Nanobody design against a Capnocytophaga DNA repair methyltransferase

The chemical problem at this site was to cover greasy and polar groups with a single binding face. Leucines lie among charged and amide side chains, on helices and on a neighbouring loop whose backbone offers hydrogen-bond partners, and burying such partners unpaired generally costs energy. The target was the methylated-DNA--[protein]-cysteine S-methyltransferase of Capnocytophaga sp. oral taxon 338, possibly one domain of it, and the binder was a 122-residue nanobody. Every structure and every verdict on binding here came from computation, not experiment.

Target sequence: MKILKLKTFMKLYKKELTTPLGNLIALASQGELFLLDFSDSKGLTAEIKQVINSSKGLLVQGESNLFPLLEEELSLYFQGDLQQFSIPLHLIGTDFQKRVWQELLKIPYGNYISYQEQAQRMGQPKAVRAVAGANGHNKIVILIPCHRVVGSNGTLTGYSSGLWRKQKLLEIEHISCDEKYRLCQKEILTKPASPIY

Starting nanobody: QVQLQESGGGLVQAGGSLRLSCAASGNIDGILLMGWYRQAPGKERELVAGIITSGITVYADSVKGRFTISRDNAKNTVYLQMNSLKPEDTAVYYCAVRLPNPELANGSYSYWGQGTQVTVSS

A model of the two together, with the target as the first chain:
Amino acid sequence: MKILKLKTFMKLYKKELTTPLGNLIALASQGELFLLDFSDSKGLTAEIKQVINSSKGLLVQGESNLFPLLEEELSLYFQGDLQQFSIPLHLIGTDFQKRVWQELLKIPYGNYISYQEQAQRMGQPKAVRAVAGANGHNKIVILIPCHRVVGSNGTLTGYSSGLWRKQKLLEIEHISCDEKYRLCQKEILTKPASPIY
Amino acid sequence: QVQLQESGGGLVQAGGSLRLSCAASGNIDGILLMGWYRQAPGKERELVAGIITSGITVYADSVKGRFTISRDNAKNTVYLQMNSLKPEDTAVYYCAVRLPNPELANGSYSYWGQGTQVTVSS
């Protein structure tokens, strides 16, 4: 029997949140949000394991201090009444993945960029496929806005929790898509205002 | 840059009170959240109380009913009134702000003060 070391691990709290697009699973410490993803996401179990392992954490019963604020901000977002989230985030991933996700956070509400432009902004214009892969490993959906990145031909391309959700998120942000998951032609012809600050 | 000036920490007996304040200055347009976090030795930093621009407040369960956060928008200053203090409240208290266009440092979206020690003796 080892010395009692249970007190040295990070406590992570889990909550399932209802939204118009389905249920989200949130993992948070008392200070930061580590994971937010749809409960039916194919990668959810692996993401939860990665968060727990990398944070040296343990899922415990109880509530994070952040959950009431997260619930309020998500409710306002889905009503169209919130453009920027205030929840502190903790990013778990490789250095490259974190750089990709930090670039996503610079894309303003109601705007989008291509995967090619995302790679260019990172100073790695030839790494488009690697950037798209990192977008797909986003563990904090909506708040890290990977849904704001699309194909340069105007297709939504992919979304880990289903293209229908990506379309709905874009529609909340006033970006129209057709039934084949393509941006409207007028939006394809012009890039939205620069996402720089 | 955002600068945060904290004050009000110190040593107090259990059951006593302290008032923390934090003034934000610099490029502070559009602050989304002002709040207080605390970190005790060997523990994770935790949100104690926060107030967003709409006036909505949040509190850690452990401080509800004892702590009150408030904000003076004209001065960009946030206050934490801490009543009925317990030894468990002993920690370094950090003021933090979140901006709409964060410059991300080490994966953080917040600017932090240097912290002020609160020590509650039994």

Numbering runs sequentially along each chain and follows no antibody scheme. In the starting model, the nanobody's framework met the target around Gln30 and Asn65, CDR2 lay against the helix bearing target Leu69 and Glu72, and CDR1 and CDR3 covered the target loop from Gln84 to Leu89. CDR3 also reached target Gln102 and Leu105. A script chose the mutations, all in the nanobody, and each step was built on and compared with the template, the best design up to then.

Step 1. R98Y+N101Y+Y109D gave a large predicted loss. In the template's CDR3, Arg98 hydrogen-bonded to the backbone of target Phe85, Ser86 and Ile87, Tyr109 rested on target Leu89 and Leu105, and Asn101 had no lasting contact. Tyrosine cannot reproduce arginine's array of donors, and aspartate is a poor partner for leucines. Either could have mattered, but the variant could not be placed reliably on the target.

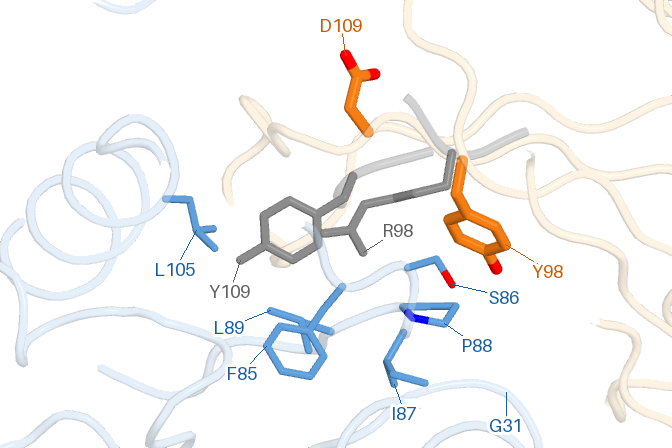
R98Y and Y109D near target Phe85 to Leu89 and Leu105, with old side chains gray, new ones orange and target residues blue. Only one of the repeated predictions is pictured each time, with dashes for its possible hydrogen bonds; the text counts only contacts that most of the models share.

Step 2. R98L+N101L+L104P was predicted to be deleterious. Leucine at 98 had no side-chain donors for the target backbone, while proline replaced a CDR3 leucine that had leaned on target Gln102 and may have constrained the loop. With no trustworthy model of the complex, these remained inferences.

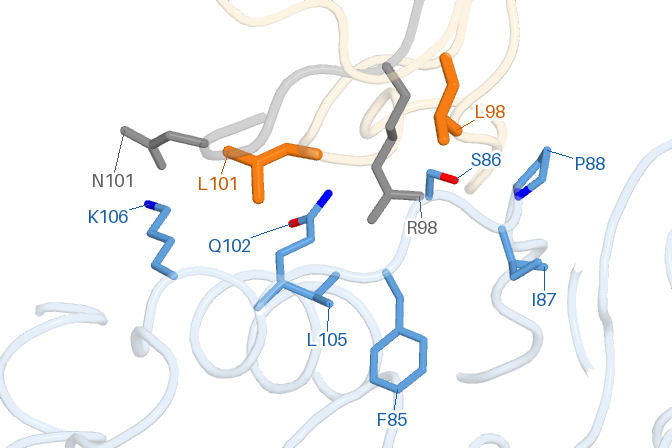
R98L and N101L with target Phe85 to Pro88, Gln102, Leu105 and Lys106.

Step 3. With V58I+R98Y+L104Y, the nanobody was expected to be a weaker binder. The mutations enlarged CDR2's Val58, which sat on target Leu69, and put rings in place of Arg98 and Leu104. Again no dependable pose emerged. Removal of Arg98's backbone hydrogen bonds was common to the steps so far, which made it a suspect, though it had not been tested alone.

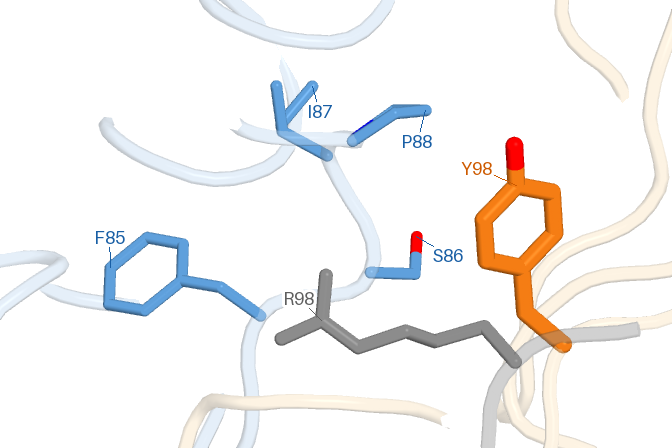
R98Y beside target Phe85, Ser86, Ile87 and Pro88.

Step 4. L32Y+P100D+Y109F was predicted to be strongly deleterious, even with Arg98 intact. Leu32 of CDR1 had covered target Gln84 and Ser86, and Pro100 of CDR3 had also touched that glutamine. A bulkier ring and a new charge may have disturbed this shared patch, while Phe109 lacked the hydroxyl of the tyrosine that had met target Leu89 and Leu105. The binding mode was too uncertain to separate these effects.

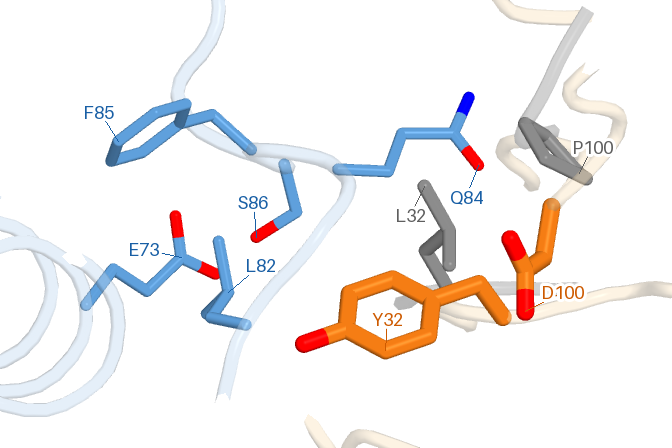
L32Y and P100D near target Glu73, Leu82 and Gln84 to Ser86.

Step 5. R98W+N101M+Y109A brought a steep predicted loss and no reliable complex. Tryptophan offers less hydrogen bonding than the Arg98 that had held the target loop, and alanine could hardly span target Leu89 and Leu105 as Tyr109 had. As in step 1, both CDR3 contacts were altered together, along with the non-contacting position 101.

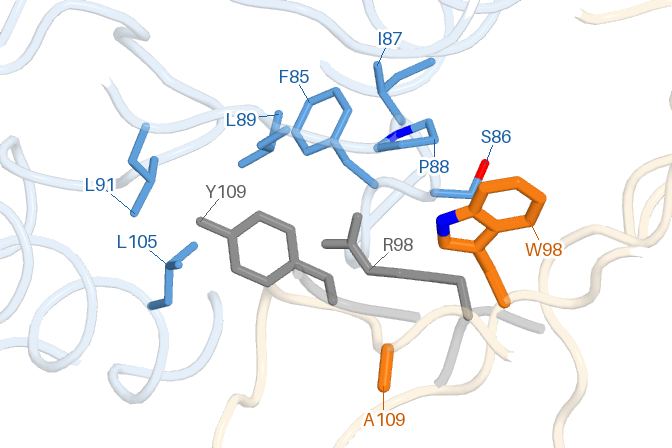
R98W and Y109A with target Phe85 to Leu89, Leu91 and Leu105.

Step 6. L33F+I56T+A105P produced a large predicted gain and became the template. In CDR1, Leu33 had only grazed target Leu69 and Ser86, whereas Phe33 settled against both and reached target Pro88. In CDR2, Thr56 kept isoleucine's contact with target Glu72 and added a hydrogen bond, as a hydroxyl can with a carboxylate. Nanobody Ile52 also came onto target Leu69. Pro105 in CDR3, like the alanine before it, made no steady contact. Better nonpolar coverage and a polar partner for the glutamate were both plausible contributors.

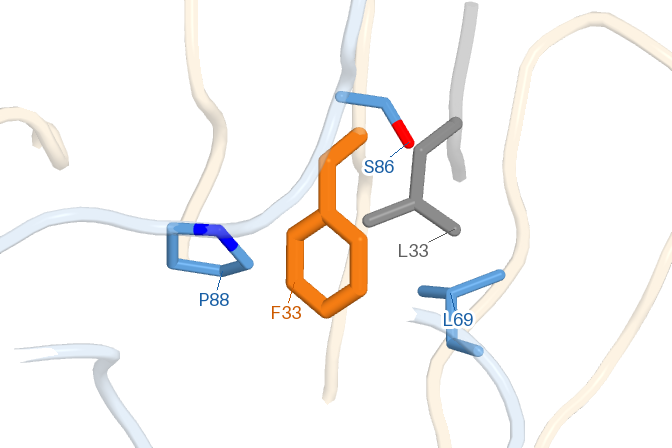
L33F with target Leu69, Ser86 and Pro88.

Step 7. L32Y+F33H+Y109F came out as a predicted loss, with a shifted pose. Tyr32 hydrogen-bonded to the backbone of target Gln84 but left Ser86. His33 retained only target Ser86, giving up Leu69 and Pro88, and Phe109 lost the target leucines that tyrosine had touched. New contacts, from nanobody Tyr37 to target Pro88, Glu44 to target Ser29 and Ile52 to target Glu72, did not compensate. This suggested that the added hydrogen bonds were worth less than the lost nonpolar packing.

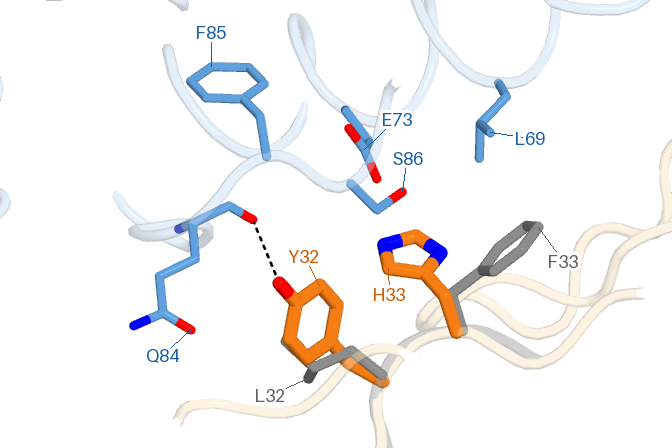
L32Y and F33H near target Leu69, Glu73 and Gln84 to Ser86, with the old binder laid onto the new pose.

Step 8. G30K+R98D+N106G was expected to make a much weaker binder. Neither Gly30 in CDR1 nor Asn106 in CDR3 had held a steady contact, but Arg98 still bonded to the backbone of target Phe85 and Ile87. Aspartate would offer a negative charge where arginine had offered donors. That was a likely cause, although the pose was unresolved and moving glycines can also reshape loops.

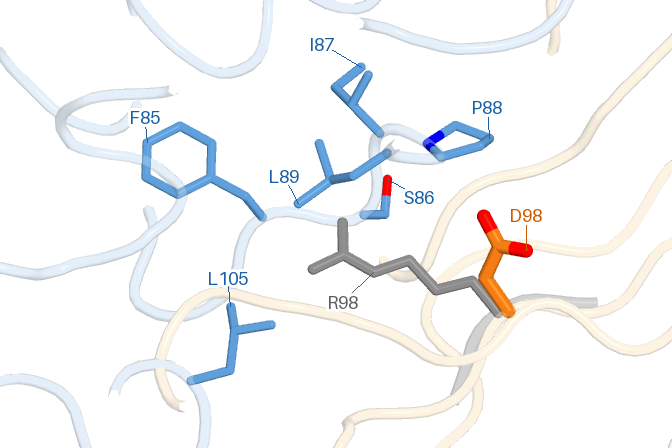
R98D near target Phe85 to Leu89 and Leu105, with the variant laid onto the earlier design's pose.

Step 9. For L32E+T53D+Y109W, the predicted loss was severe. Glutamate replaced the leucine over target Gln84 and Ser86, a second acid entered CDR2 at a position without steady contact, and a larger ring replaced the tyrosine on target Leu89 and Leu105. Acids may have been unwelcome on a face already near target glutamates, but no credible pose was available to check this.

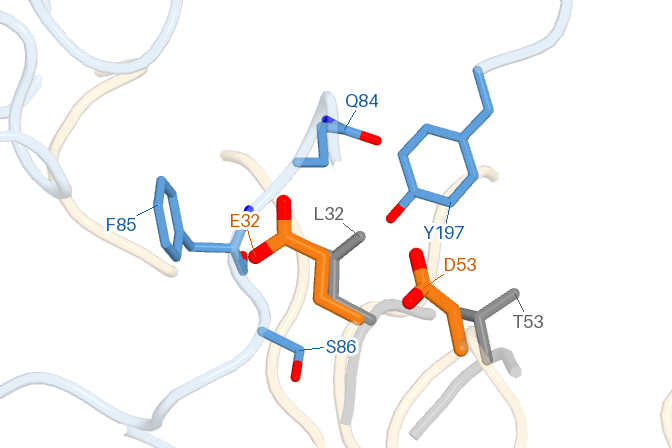
L32E and T53D near target Gln84 to Ser86 and Tyr197, with the variant laid onto the earlier design's pose.

Step 10. T56H+R98T+P100H was predicted to be deleterious. His56 preserved the hydrogen bond to target Glu72, and His100 made firmer contact with target Gln84 than proline had. Thr98, however, touched target Ser86 without arginine's bonds to the backbone. The pose moved and nanobody Ile52 left target Leu69, so the lost bonds and lost packing were both candidate explanations.

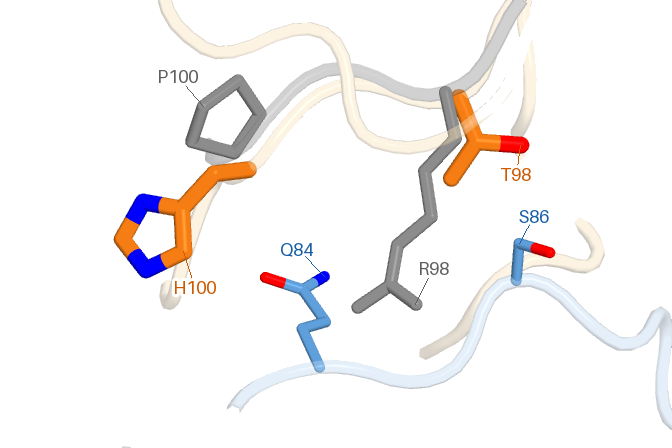
R98T and P100H with target Gln84 and Ser86, the old binder laid onto the new pose.

Step 11. L32I+F33M+T53S was predicted to be strongly beneficial and was carried forward. Ile32 kept target Gln84 and Ser86, Met33 kept target Leu69 and Ser86 but not Pro88, and Ser53 stayed out of steady contact. The pose shifted, bringing nanobody Glu46 onto target Asn65, Leu47 onto target Leu69 and Val58 onto target Glu72. Meanwhile Ile52 left target Leu69, Thr56 lost its hydrogen bond and Arg98 stopped packing against target Ser86. The mutated residues' own contacts did not explain the gain, which may have come from reseating the framework and CDR2.

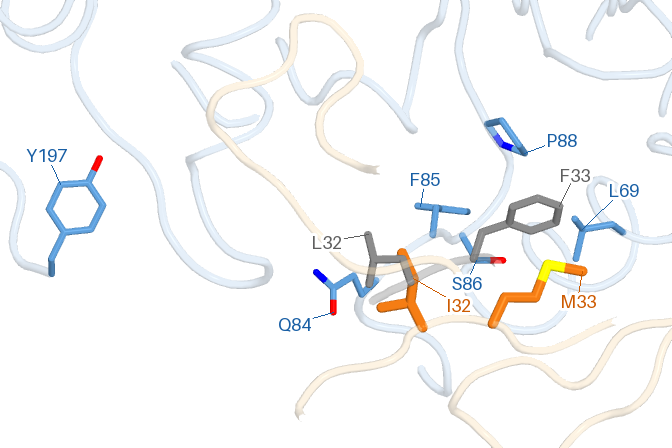
L32I and F33M with target Leu69, Gln84 to Ser86, Pro88 and Tyr197.

Step 12. I32L+G107L+Y109L yielded a predicted gain and took over as the template. In CDR3, Gly107 had merely brushed target Leu105, whereas the new leucine lay against both target Leu89 and Leu105. Tyr109 had by now left that patch, and Leu109 made no steady contact either. The restored Leu32 touched the same residues as isoleucine. Elsewhere, nanobody Leu104 gained target Leu105 and Lys106 and Arg98 regained target Ser86, while Met33 lost its packing and Leu47 left target Leu66. Covering the leucine pair again was the most natural explanation, though G107L was not isolated.

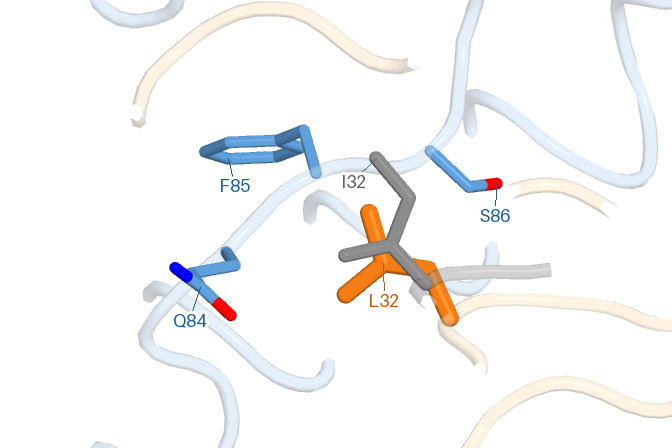
I32L beside target Gln84, Phe85 and Ser86.

Step 13. S54T+L104A+S108T was predicted to be neutral, so the template stayed. Thr54 in CDR2 turned a glancing contact with target Leu76 into packing. In CDR3, Ala104 kept target Leu105 but not Lys106, Thr108 still touched target Ser86 but lacked serine's hydrogen bond to its backbone, and Leu107 slipped off target Leu89. These changes may have cancelled, or each may have been minor.

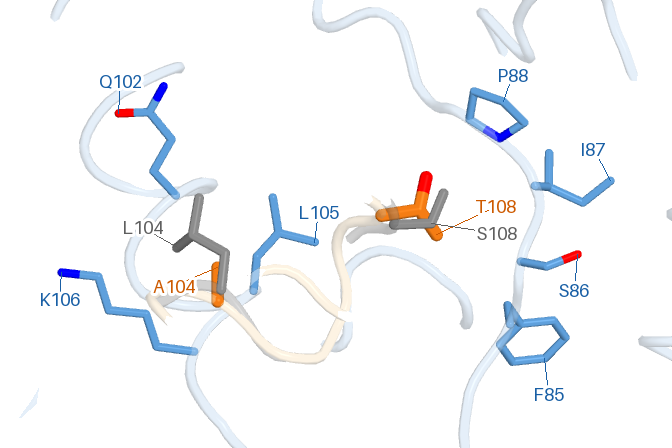
S108T and L104A with target Phe85 to Pro88, Gln102, Leu105 and Lys106.

Step 14. S54T+E103D+S108T left predicted binding about the same and was not kept. The threonines repeated their trade, gaining packing on target Leu76 and giving up the bond to target Ser86. Asp103 in CDR3 only skimmed target Lys106, as glutamate had, and nanobody Met33 returned to target Ser86. Shortening an acid at the rim appeared to matter little.

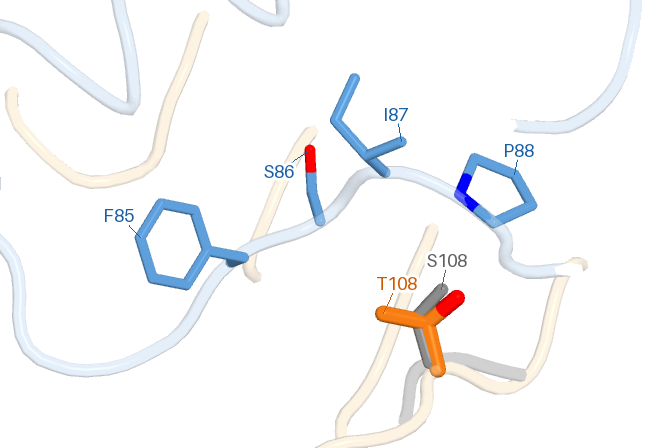
S108T beside target Phe85, Ser86, Ile87 and Pro88.

Step 15. I28L+R98I+L104A amounted to no appreciable predicted change, and the template was retained. Position 28 in CDR1 made no steady contact with either side chain, and Ala104 again kept only target Leu105. Ile98 held target Ser86 but lost Pro88. In this template Arg98 only packed against the loop and no longer bonded to its backbone, which probably explained why replacing it was now tolerated.

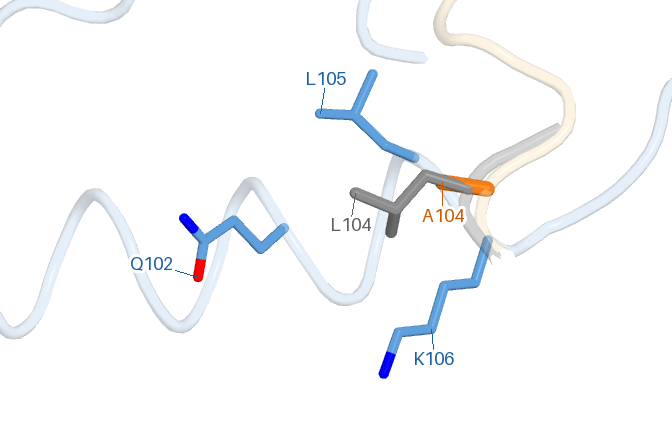
L104A with target Gln102, Leu105 and Lys106.

The best design was that of step 12, carrying L33M+T53S+I56T+A105P+G107L+Y109L relative to the start. It was expected to be a much stronger binder than the starting nanobody, and its interface was modelled with confidence.

Final nanobody: QVQLQESGGGLVQAGGSLRLSCAASGNIDGILMMGWYRQAPGKERELVAGIISSGTTVYADSVKGRFTISRDNAKNTVYLQMNSLKPEDTAVYYCAVRLPNPELPNLSLSYWGQGTQVTVSS

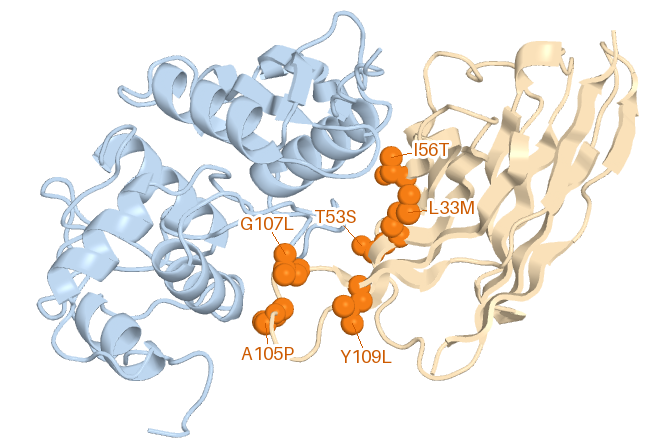
The final complex, with the target pale blue, the nanobody pale orange and side chains that differ from the start as orange spheres.

The predictions favored nonpolar coverage of the target's leucines. Nanobody Leu47, Ile52 and Val58 gathered on target Leu69, with Ile52 extending to target Leu76, while nanobody Leu107 covered target Leu89 and Leu105. Position 104 tolerated alanine as well as leucine. Over target Gln84 and Ser86, the favored designs had leucine or isoleucine at 32 and proline at 100. They had phenylalanine or methionine at 33, although Met33 made no steady contact in the end.

Polar contacts in the final model centred on nanobody Asn106, which hydrogen-bonded to target Arg148 and the backbone of target Leu105 and Ile107, making a small polar side chain there worth keeping. The bond from Ser108 to the target backbone seemed dispensable. Nanobody Asp61 lay close to the like-charged target Glu63, a possible liability that went untested.

Since mutations always came in groups, the cautions are provisional. The predictions argued against tyrosine or glutamate at 32, histidine at 33, and replacing Arg98 in any pose where it bonds to the target loop's backbone. Overall they favored keeping the target's leucine patches covered, by whichever nanobody positions the current pose brings within reach.